The target is a bacterial protein annotated as a glutamyl-tRNA amidotransferase, and the sequence used here may represent only one domain of it.

Target sequence: MSLKQQLTDAMKEAMKAKASERLSTIRLIRSAIKNREIDTREELDDQEVIAILGTLVKQRKESAQVYRDNQRLDLAEKEEAELLILQEFLPEPLSDEELVALIDEIIGELGATSMRDMGPVMKSVGERAQGRADGKKASGLVKARLAG

The site considered here is mostly helical. It includes target residues from Leu28 to Asp39 and from Thr55 to Glu79, with Arg72 in a loop, and mixes charged, polar and hydrophobic side chains. The binder was a 65-residue miniprotein.

Starting sequence: GDEDEEEEKEDADYRRYLIAVFNDPDESPFEKERAKIYLKYLGKKYPDNKPLKEVVKKIEEEEAQ

Predicted starting complex, target first:
Amino acid sequence: MSLKQQLTDAMKEAMKAKASERLSTIRLIRSAIKNREIDTREELDDQEVIAILGTLVKQRKESAQVYRDNQRLDLAEKEEAELLILQEFLPEPLSDEELVALIDEIIGELGATSMRDMGPVMKSVGERAQGRADGKKASGLVKARLAG
Amino acid sequence: GDEDEEEEKEDADYRRYLIAVFNDPDESPFEKERAKIYLKYLGKKYPDNKPLKEVVKKIEEEEAQ
């Protein structure tokens, strides 16, 4: 079942349960997906939806800090509750060990030896991790292995 | 770069949502206050964005009354 279908189902359940905060958060996600689909003129796949969820998580963390800086802990706590709802739809990330093992496997398979191989290695990491790899962490690990 | 452009698009989506919250006469005072605080933050982050300038000016005028 796709993430978009999971979000649709979760929205229906939230409406039935009259869970207004949960419903509001799911509507925010669906609005972000819709806006991106308008911009790209294509339906998003699960990896692209995961990227949107990551962006919304980042925004909630920034919002919570902004509210704390304004002495509005009540608003910060609301953002943090919505953050937890967003995280329900994110896949479990690869552990550091799993990510290292995947990177080492790909480097071995491609015979990658230098930074000019960075692009092909990162492409393969993205394809095989299926949204479970932190791109910044992965690029740092690959760079460390290819640069020396 | 490309990361800055992507973040700007993501912030633009959130801005439009927050402006709608601020302007909704049926929205609770709590949600409007939440939107106002974050819109002012975004106004500082994007000082040349005209829709943000306009809504932040409106927010500040209301707070000065």

All structures and effects described here came from computation, and none was measured in an experiment. Each step made one or two replacements in the parent sequence, meaning the best binder up to that point. The starting design could not be placed on the target with confidence, so its residues had no dependable contacts.

The first step was Tyr41Gln, which exchanged an aromatic ring in the binder's second helix for a smaller polar amide. The variant ranked worse and was dropped. Its position on the target was also uncertain, so contacts could not explain the difference.

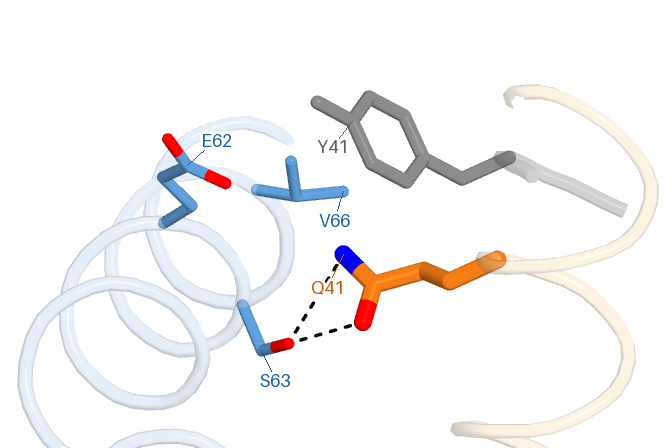
Tyr41Gln near target Glu62, Ser63 and Val66, with the old side chain in gray, the new one in orange and target residues in blue. Here and below, any dashes link polar atoms that lie close in one sampled model; the text counts only contacts that most of the models share.

Arg34Tyr and Lys45Asn together removed two positive charges from the second helix. The calculation disfavored the pair. No reliable binding mode emerged, and the starting design remained the parent sequence.

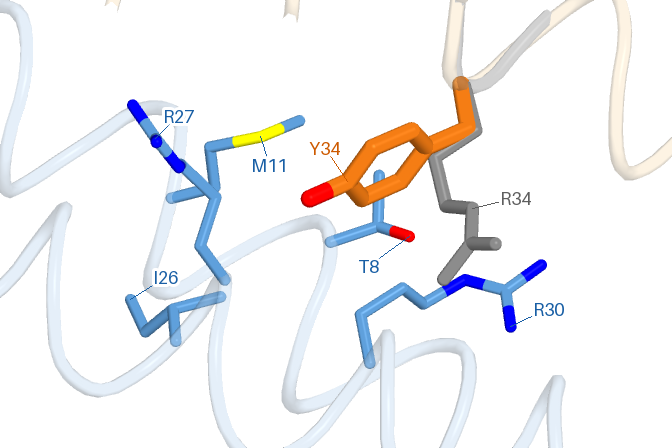
Arg34Tyr, with the old binder laid onto the new pose, near target Met11, Ile26, Arg27 and Arg30.

Arg34Leu placed a branched hydrophobic side chain at one of those same positions. Predicted affinity decreased. The complex was still too poorly defined to suggest why, and the leucine was discarded.

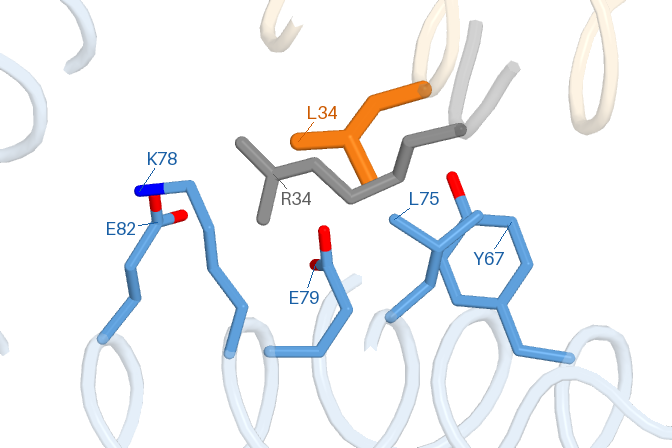
Arg34Leu beside target Tyr67, Leu75, Lys78 and Glu79.

In the first helix, Arg16Tyr traded a positive charge for an aromatic ring. The ranking hardly moved. The binder still had no settled placement, and the replacement was not kept.

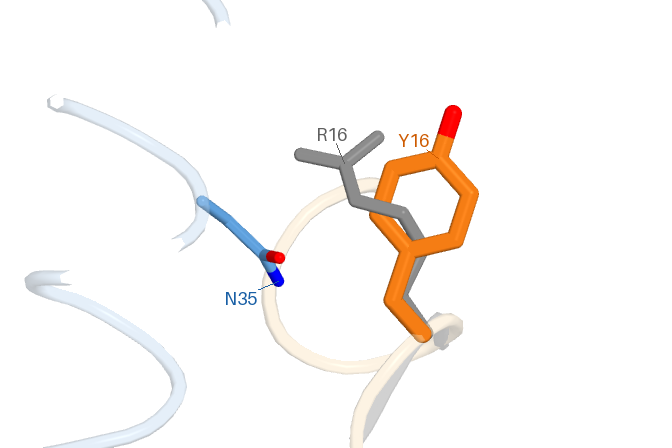
Arg16Tyr near target Asn35, with the old binder laid onto the new pose.

Glu33Gln neutralized an acid in the second helix while preserving its size. This was predicted to be tolerated, without a gain. The pose stayed uncertain and the parent sequence stood.

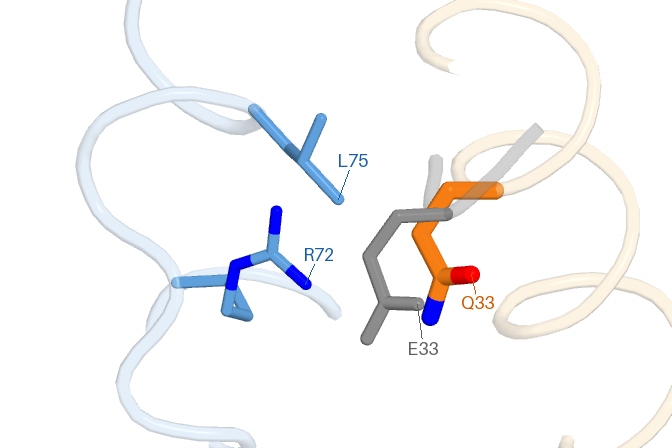
Glu33Gln beside target Arg72 and Leu75.

The next step combined a charge reversal, Glu10Lys, with the loss of a ring, Tyr14Gln, both in the first helix. Computed binding stayed about level. Again there was no trustworthy pose to interpret, and neither replacement was retained.

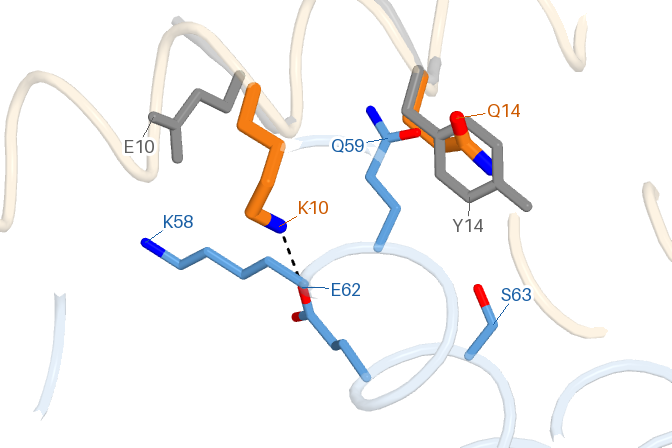
Tyr14Gln and Glu10Lys near target Lys58, Gln59, Glu62 and Ser63, with the old binder laid onto the new pose.

Tyr17Arg in the first helix was paired with Asp48Asn in a loop, neither old residue having a known partner. The calculation favored this variant, which became the parent sequence and could now be placed on the target with confidence. Arg17 rested against target Leu28, whereas Asn48 made no consistent contact. Both replacements made the acidic binder less negative, which may have mattered, but these sparse contacts did not explain the gain or show which was responsible.

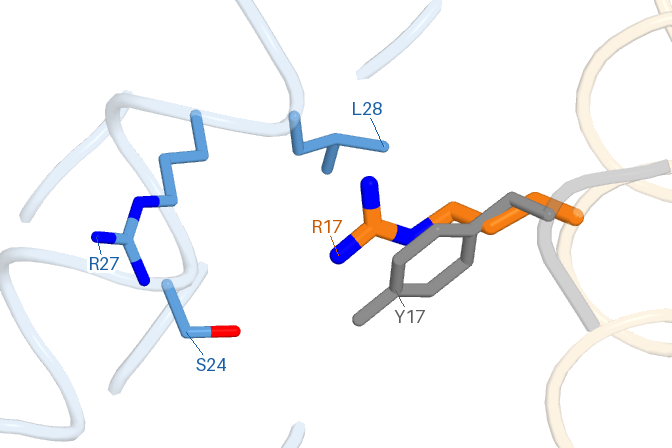
Tyr17Arg beside target Ser24, Arg27 and Leu28.

Glu7Tyr and Glu33Tyr then turned two acids into aromatic residues. Glu7 had been close to the like charge of target Glu62, while Glu33 had formed a salt bridge with target Arg72. Predicted affinity fell sharply, and the pair was rejected. The binder lost its defined pose. Any relief of repulsion may have been outweighed by the added bulk or the lost bridge, though the two replacements could not be separated.

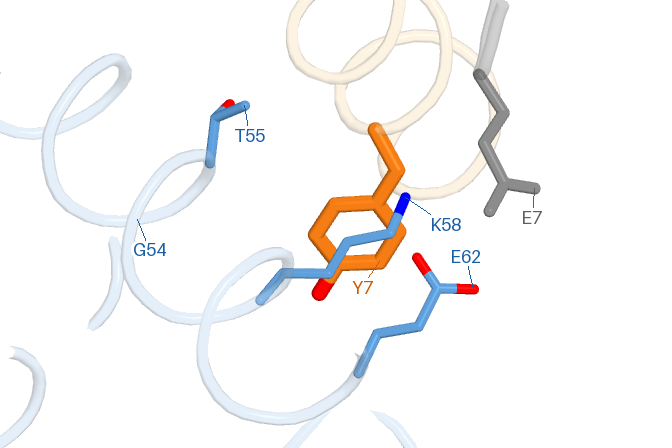
Glu7Tyr, with the variant laid onto the earlier pose, near target Thr55, Lys58 and Glu62.

Tyr41Arg altered a residue that hydrogen bonded to target Glu62 and packed against both Glu62 and Val66. It was predicted to be highly damaging, left no reliable pose, and was not kept. Arginine could in principle pair with the glutamate, but it is a poor substitute for a flat ring lying against valine. Together with the earlier glutamine result, this suggested that polar bonding alone was not enough at position 41.

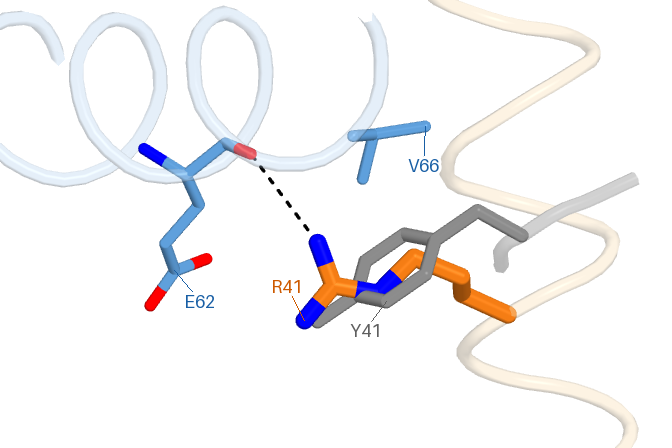
Tyr41Arg beside target Glu62 and Val66.

Tyr38Leu and Lys45Tyr changed two other partners of target Glu62. Tyr38 had hydrogen bonded to it while lying against target Ser63, Val66 and Tyr67, and Lys45 had formed a salt bridge with it. The variant ranked far worse and was set aside. Its placement became uncertain, plausibly because leucine has no hydroxyl and tyrosine no positive charge, leaving Glu62 less well satisfied.

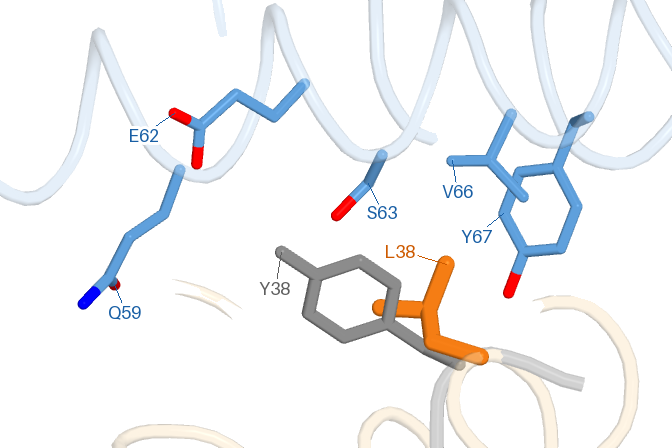
Tyr38Leu among target Glu62, Ser63, Val66 and Tyr67.

Arg34Tyr was next combined with Tyr41Arg. Arg34 had made a backbone hydrogen bond with target Tyr67, packed against target Tyr67, Leu75, Lys78 and Glu79, and formed salt bridges with target Glu79 and Glu82. Tyr41 still lay over target Glu62 and Val66. Computed binding went down steeply, so the parent sequence was unchanged. The pose was lost, but Tyr41Arg had done that alone, and the result therefore said little about position 34.

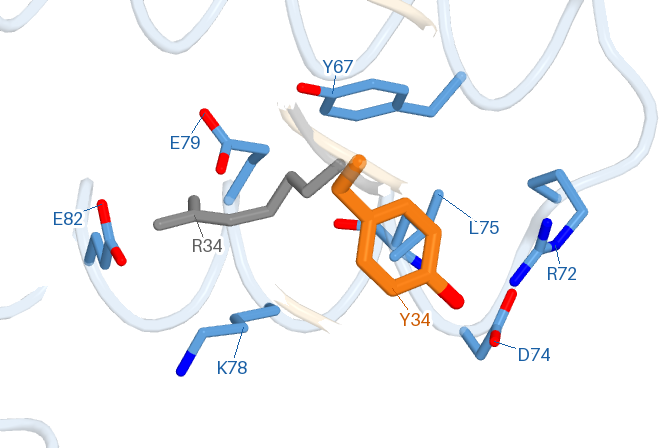
Arg34Tyr, with the variant laid onto the earlier pose, near target Tyr67, Leu75, Lys78, Glu79 and Glu82.

Tyr14Lys and Tyr38Gln replaced a ring in each helix. Tyr14 had packed against target Gln59 and Arg60 and hydrogen bonded to the latter, while Tyr38 had bonded to target Glu62 and covered Ser63, Val66 and Tyr67. The pair was strongly disfavored by the calculation and was dropped. No dependable pose remained. A second large loss involving Tyr38 hinted that its ring mattered, although it was never replaced alone.

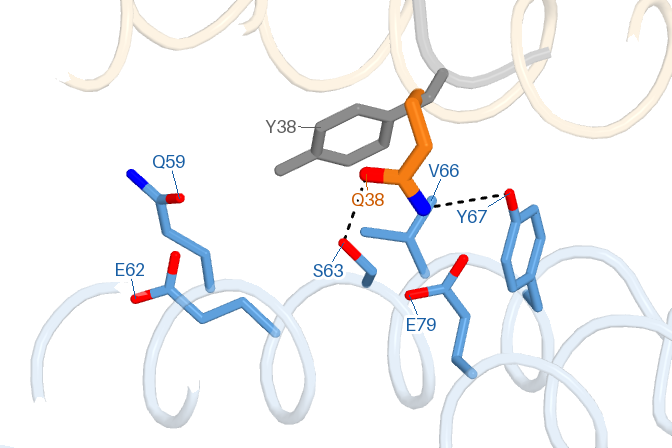
Tyr38Gln among target Gln59, Glu62, Ser63, Val66 and Tyr67.

Arg34Gly removed the whole side chain that had packed among target Tyr67, Leu75, Lys78 and Glu79 and bridged to Glu79 and Glu82. Predicted affinity increased greatly, and this variant became the parent sequence. Gly34 kept only the backbone hydrogen bond with target Tyr67. Glycine usually destabilizes a helix, so a gain despite that cost and the lost salt bridges suggested that the spot was crowded and that the helix sat better without a side chain there. The poorer results with leucine and tyrosine were compatible with this reading. A residue with many contacts is not necessarily helping.

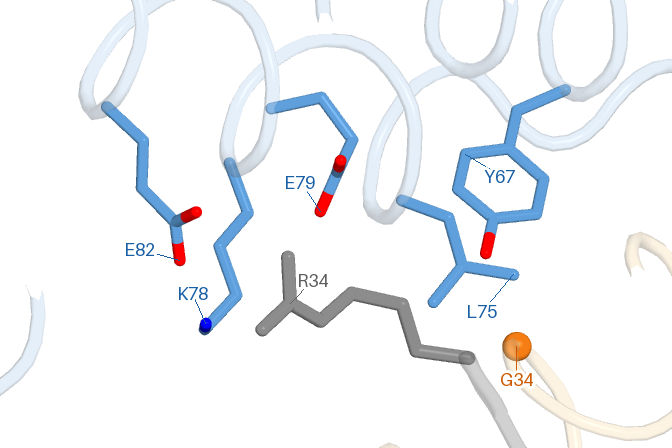
Arg34Gly beside target Tyr67, Leu75, Lys78, Glu79 and Glu82.

Glu7Lys and Tyr41Glu followed. In the new parent sequence, Glu7 packed against and formed a salt bridge with target Lys58, while still lying near target Glu62. Tyr41 retained its hydrogen bond and packing at target Glu62 and Val66. The variant ranked much worse and was discarded. It had no well-defined pose, perhaps because each replacement set like charges together, lysine by Lys58 and glutamate by Glu62, and because the ring at position 41 was gone again.

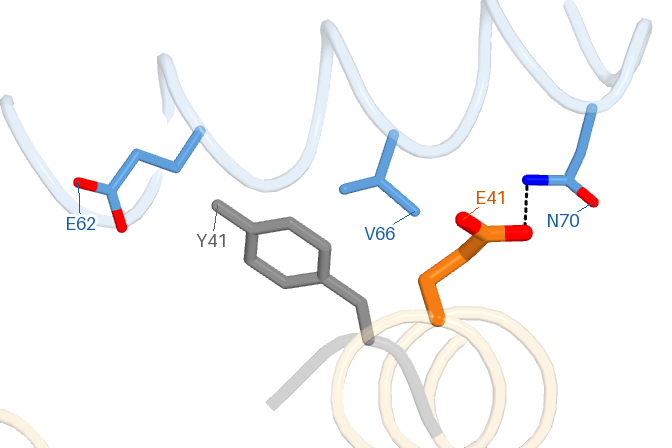
Tyr41Glu beside target Glu62, Val66 and Asn70.

Asp11Asn and Tyr14Arg changed neighboring turns of the first helix. Asp11 had hydrogen bonded to target Gln59 but sat near the like charge of target Glu62. Tyr14 had packed against target Gln59 and Arg60 and, in this parent sequence, hydrogen bonded to target Glu79. The pair was predicted to be advantageous and was carried forward.

Asn11 preserved the bond to Gln59 without the negative charge. Arg14 kept the packing, hydrogen bonded to target Ser63 and the backbone of Gln59, and formed a salt bridge with Glu79, although it lay close to the positive Arg60. Nearby, binder Glu6 and Glu10 gained contacts with target Arg36, and Glu7 with Thr55, while some contacts with target Lys58 were lost. Better charge matching was a likely reason for the gain, but neither replacement could be credited alone. Nor was positive charge at position 14 a guarantee, since lysine there had been part of a disfavored pair.

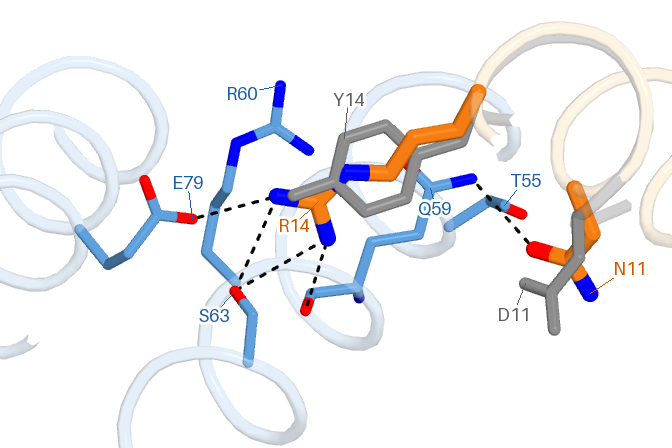
Tyr14Arg and Asp11Asn near target Thr55, Gln59, Arg60, Ser63 and Glu79.

Phe30Trp and Lys45Arg were conservative replacements in the second helix. Phe30 had packed against target Asp74, Leu75 and Lys78, and Lys45 had bridged to target Glu62. Computed binding was essentially unchanged, and the parent sequence was retained. Trp30 kept the packing and added a hydrogen bond to Asp74, and Arg45 kept the bridge, but binder Glu31 lost its salt bridge with target Lys78. These small differences may have canceled.

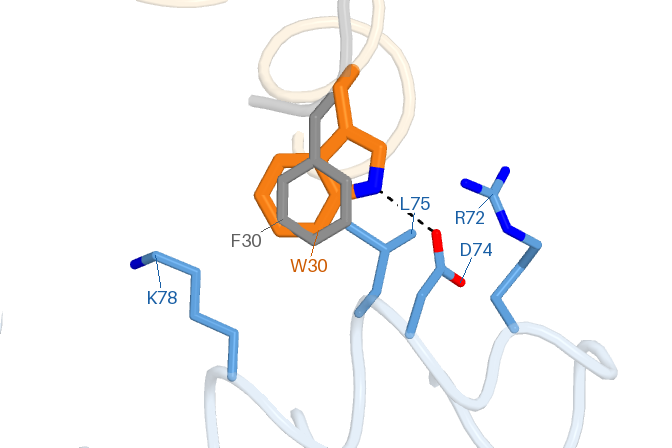
Phe30Trp beside target Asp74, Leu75 and Lys78.

Arg17Trp was tried with Ile37Ser. By now Arg17 only grazed target Leu28, Ser31 and Asn35, whereas Ile37 packed against target Tyr67 and Asn70. The pair was predicted to be severely damaging and was rejected. The binder moved to a different pose, with Trp17 against target Gly119 and Pro120, and Ser37 in faint contact with target Met115, Met118, Ser139 and Lys143. Losing the isoleucine's hydrophobic packing may have undermined the original site, though the tryptophan could also have contributed.

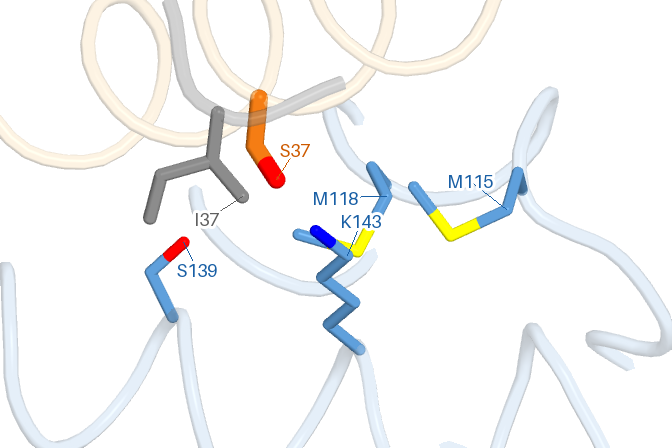
Ile37Ser, with the old binder laid onto the new pose, near target Met115, Met118, Ser139 and Lys143.

Arg17Tyr restored the original residue at that lightly touching position, and Glu33Gln neutralized the salt-bridge partner of target Arg72. The variant ranked about the same and was not adopted. Tyr17 had no lasting contact, and Gln33 hydrogen bonded to Arg72. Binder Asp13 gained a bridge with target Arg36, while Glu6 lost its packing there and Arg14 lost some contacts with target Gln59 and Arg60. Apparently neither the arginine at 17 nor the full charge at 33 was essential in this background.

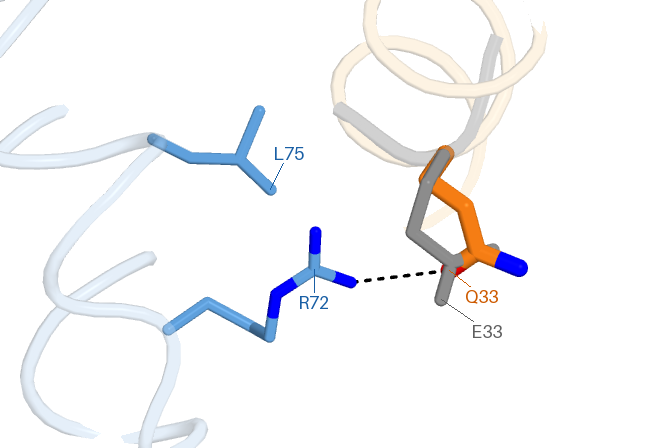
Glu33Gln near target Arg72 and Leu75.

The best design overall carried Asp11Asn, Tyr14Arg, Tyr17Arg, Arg34Gly and Asp48Asn. It ranked far better than the start and had a confidently predicted interface.

Final sequence: GDEDEEEEKENADRRRRLIAVFNDPDESPFEKEGAKIYLKYLGKKYPNNKPLKEVVKKIEEEEAQ

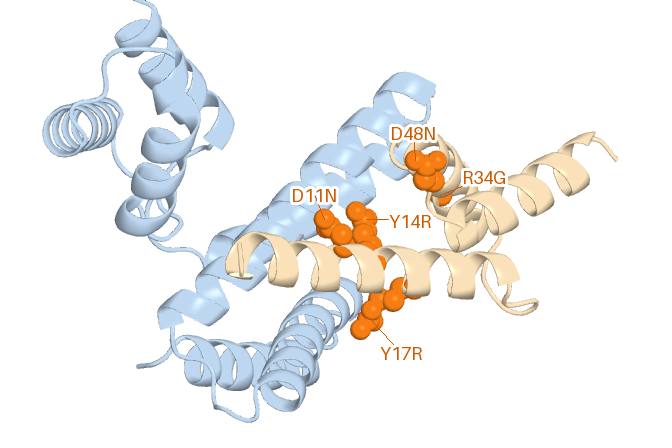
The whole final complex, with the target in pale blue, the binder in pale orange and the side chains that differ from the start as orange spheres.

The predictions favored a binder whose second helix lay closely against the target surface from Glu62 to Tyr67. They favored tyrosine at binder position 41, and probably at 38, to cover target Val66 and hydrogen bond to Glu62, with a basic residue at 45 to pair with that acid. Glycine was clearly preferred to arginine at 34. The modelled interface also used hydrophobic Ile37 against target Tyr67, an aromatic residue at 30 against target Leu75, and glutamate or glutamine at 33 toward target Arg72. On the first helix, the calculation favored Asn11 and Arg14 together, facing target Gln59, Ser63 and Glu79, while binder acids at 6, 7 and 10 met target Arg36 and Lys58. It argued against bulk at 34 and against polar or charged substitutes for Tyr41. With less certainty, because those replacements came in pairs, it also argued against giving up Tyr38, Ile37 or Glu7.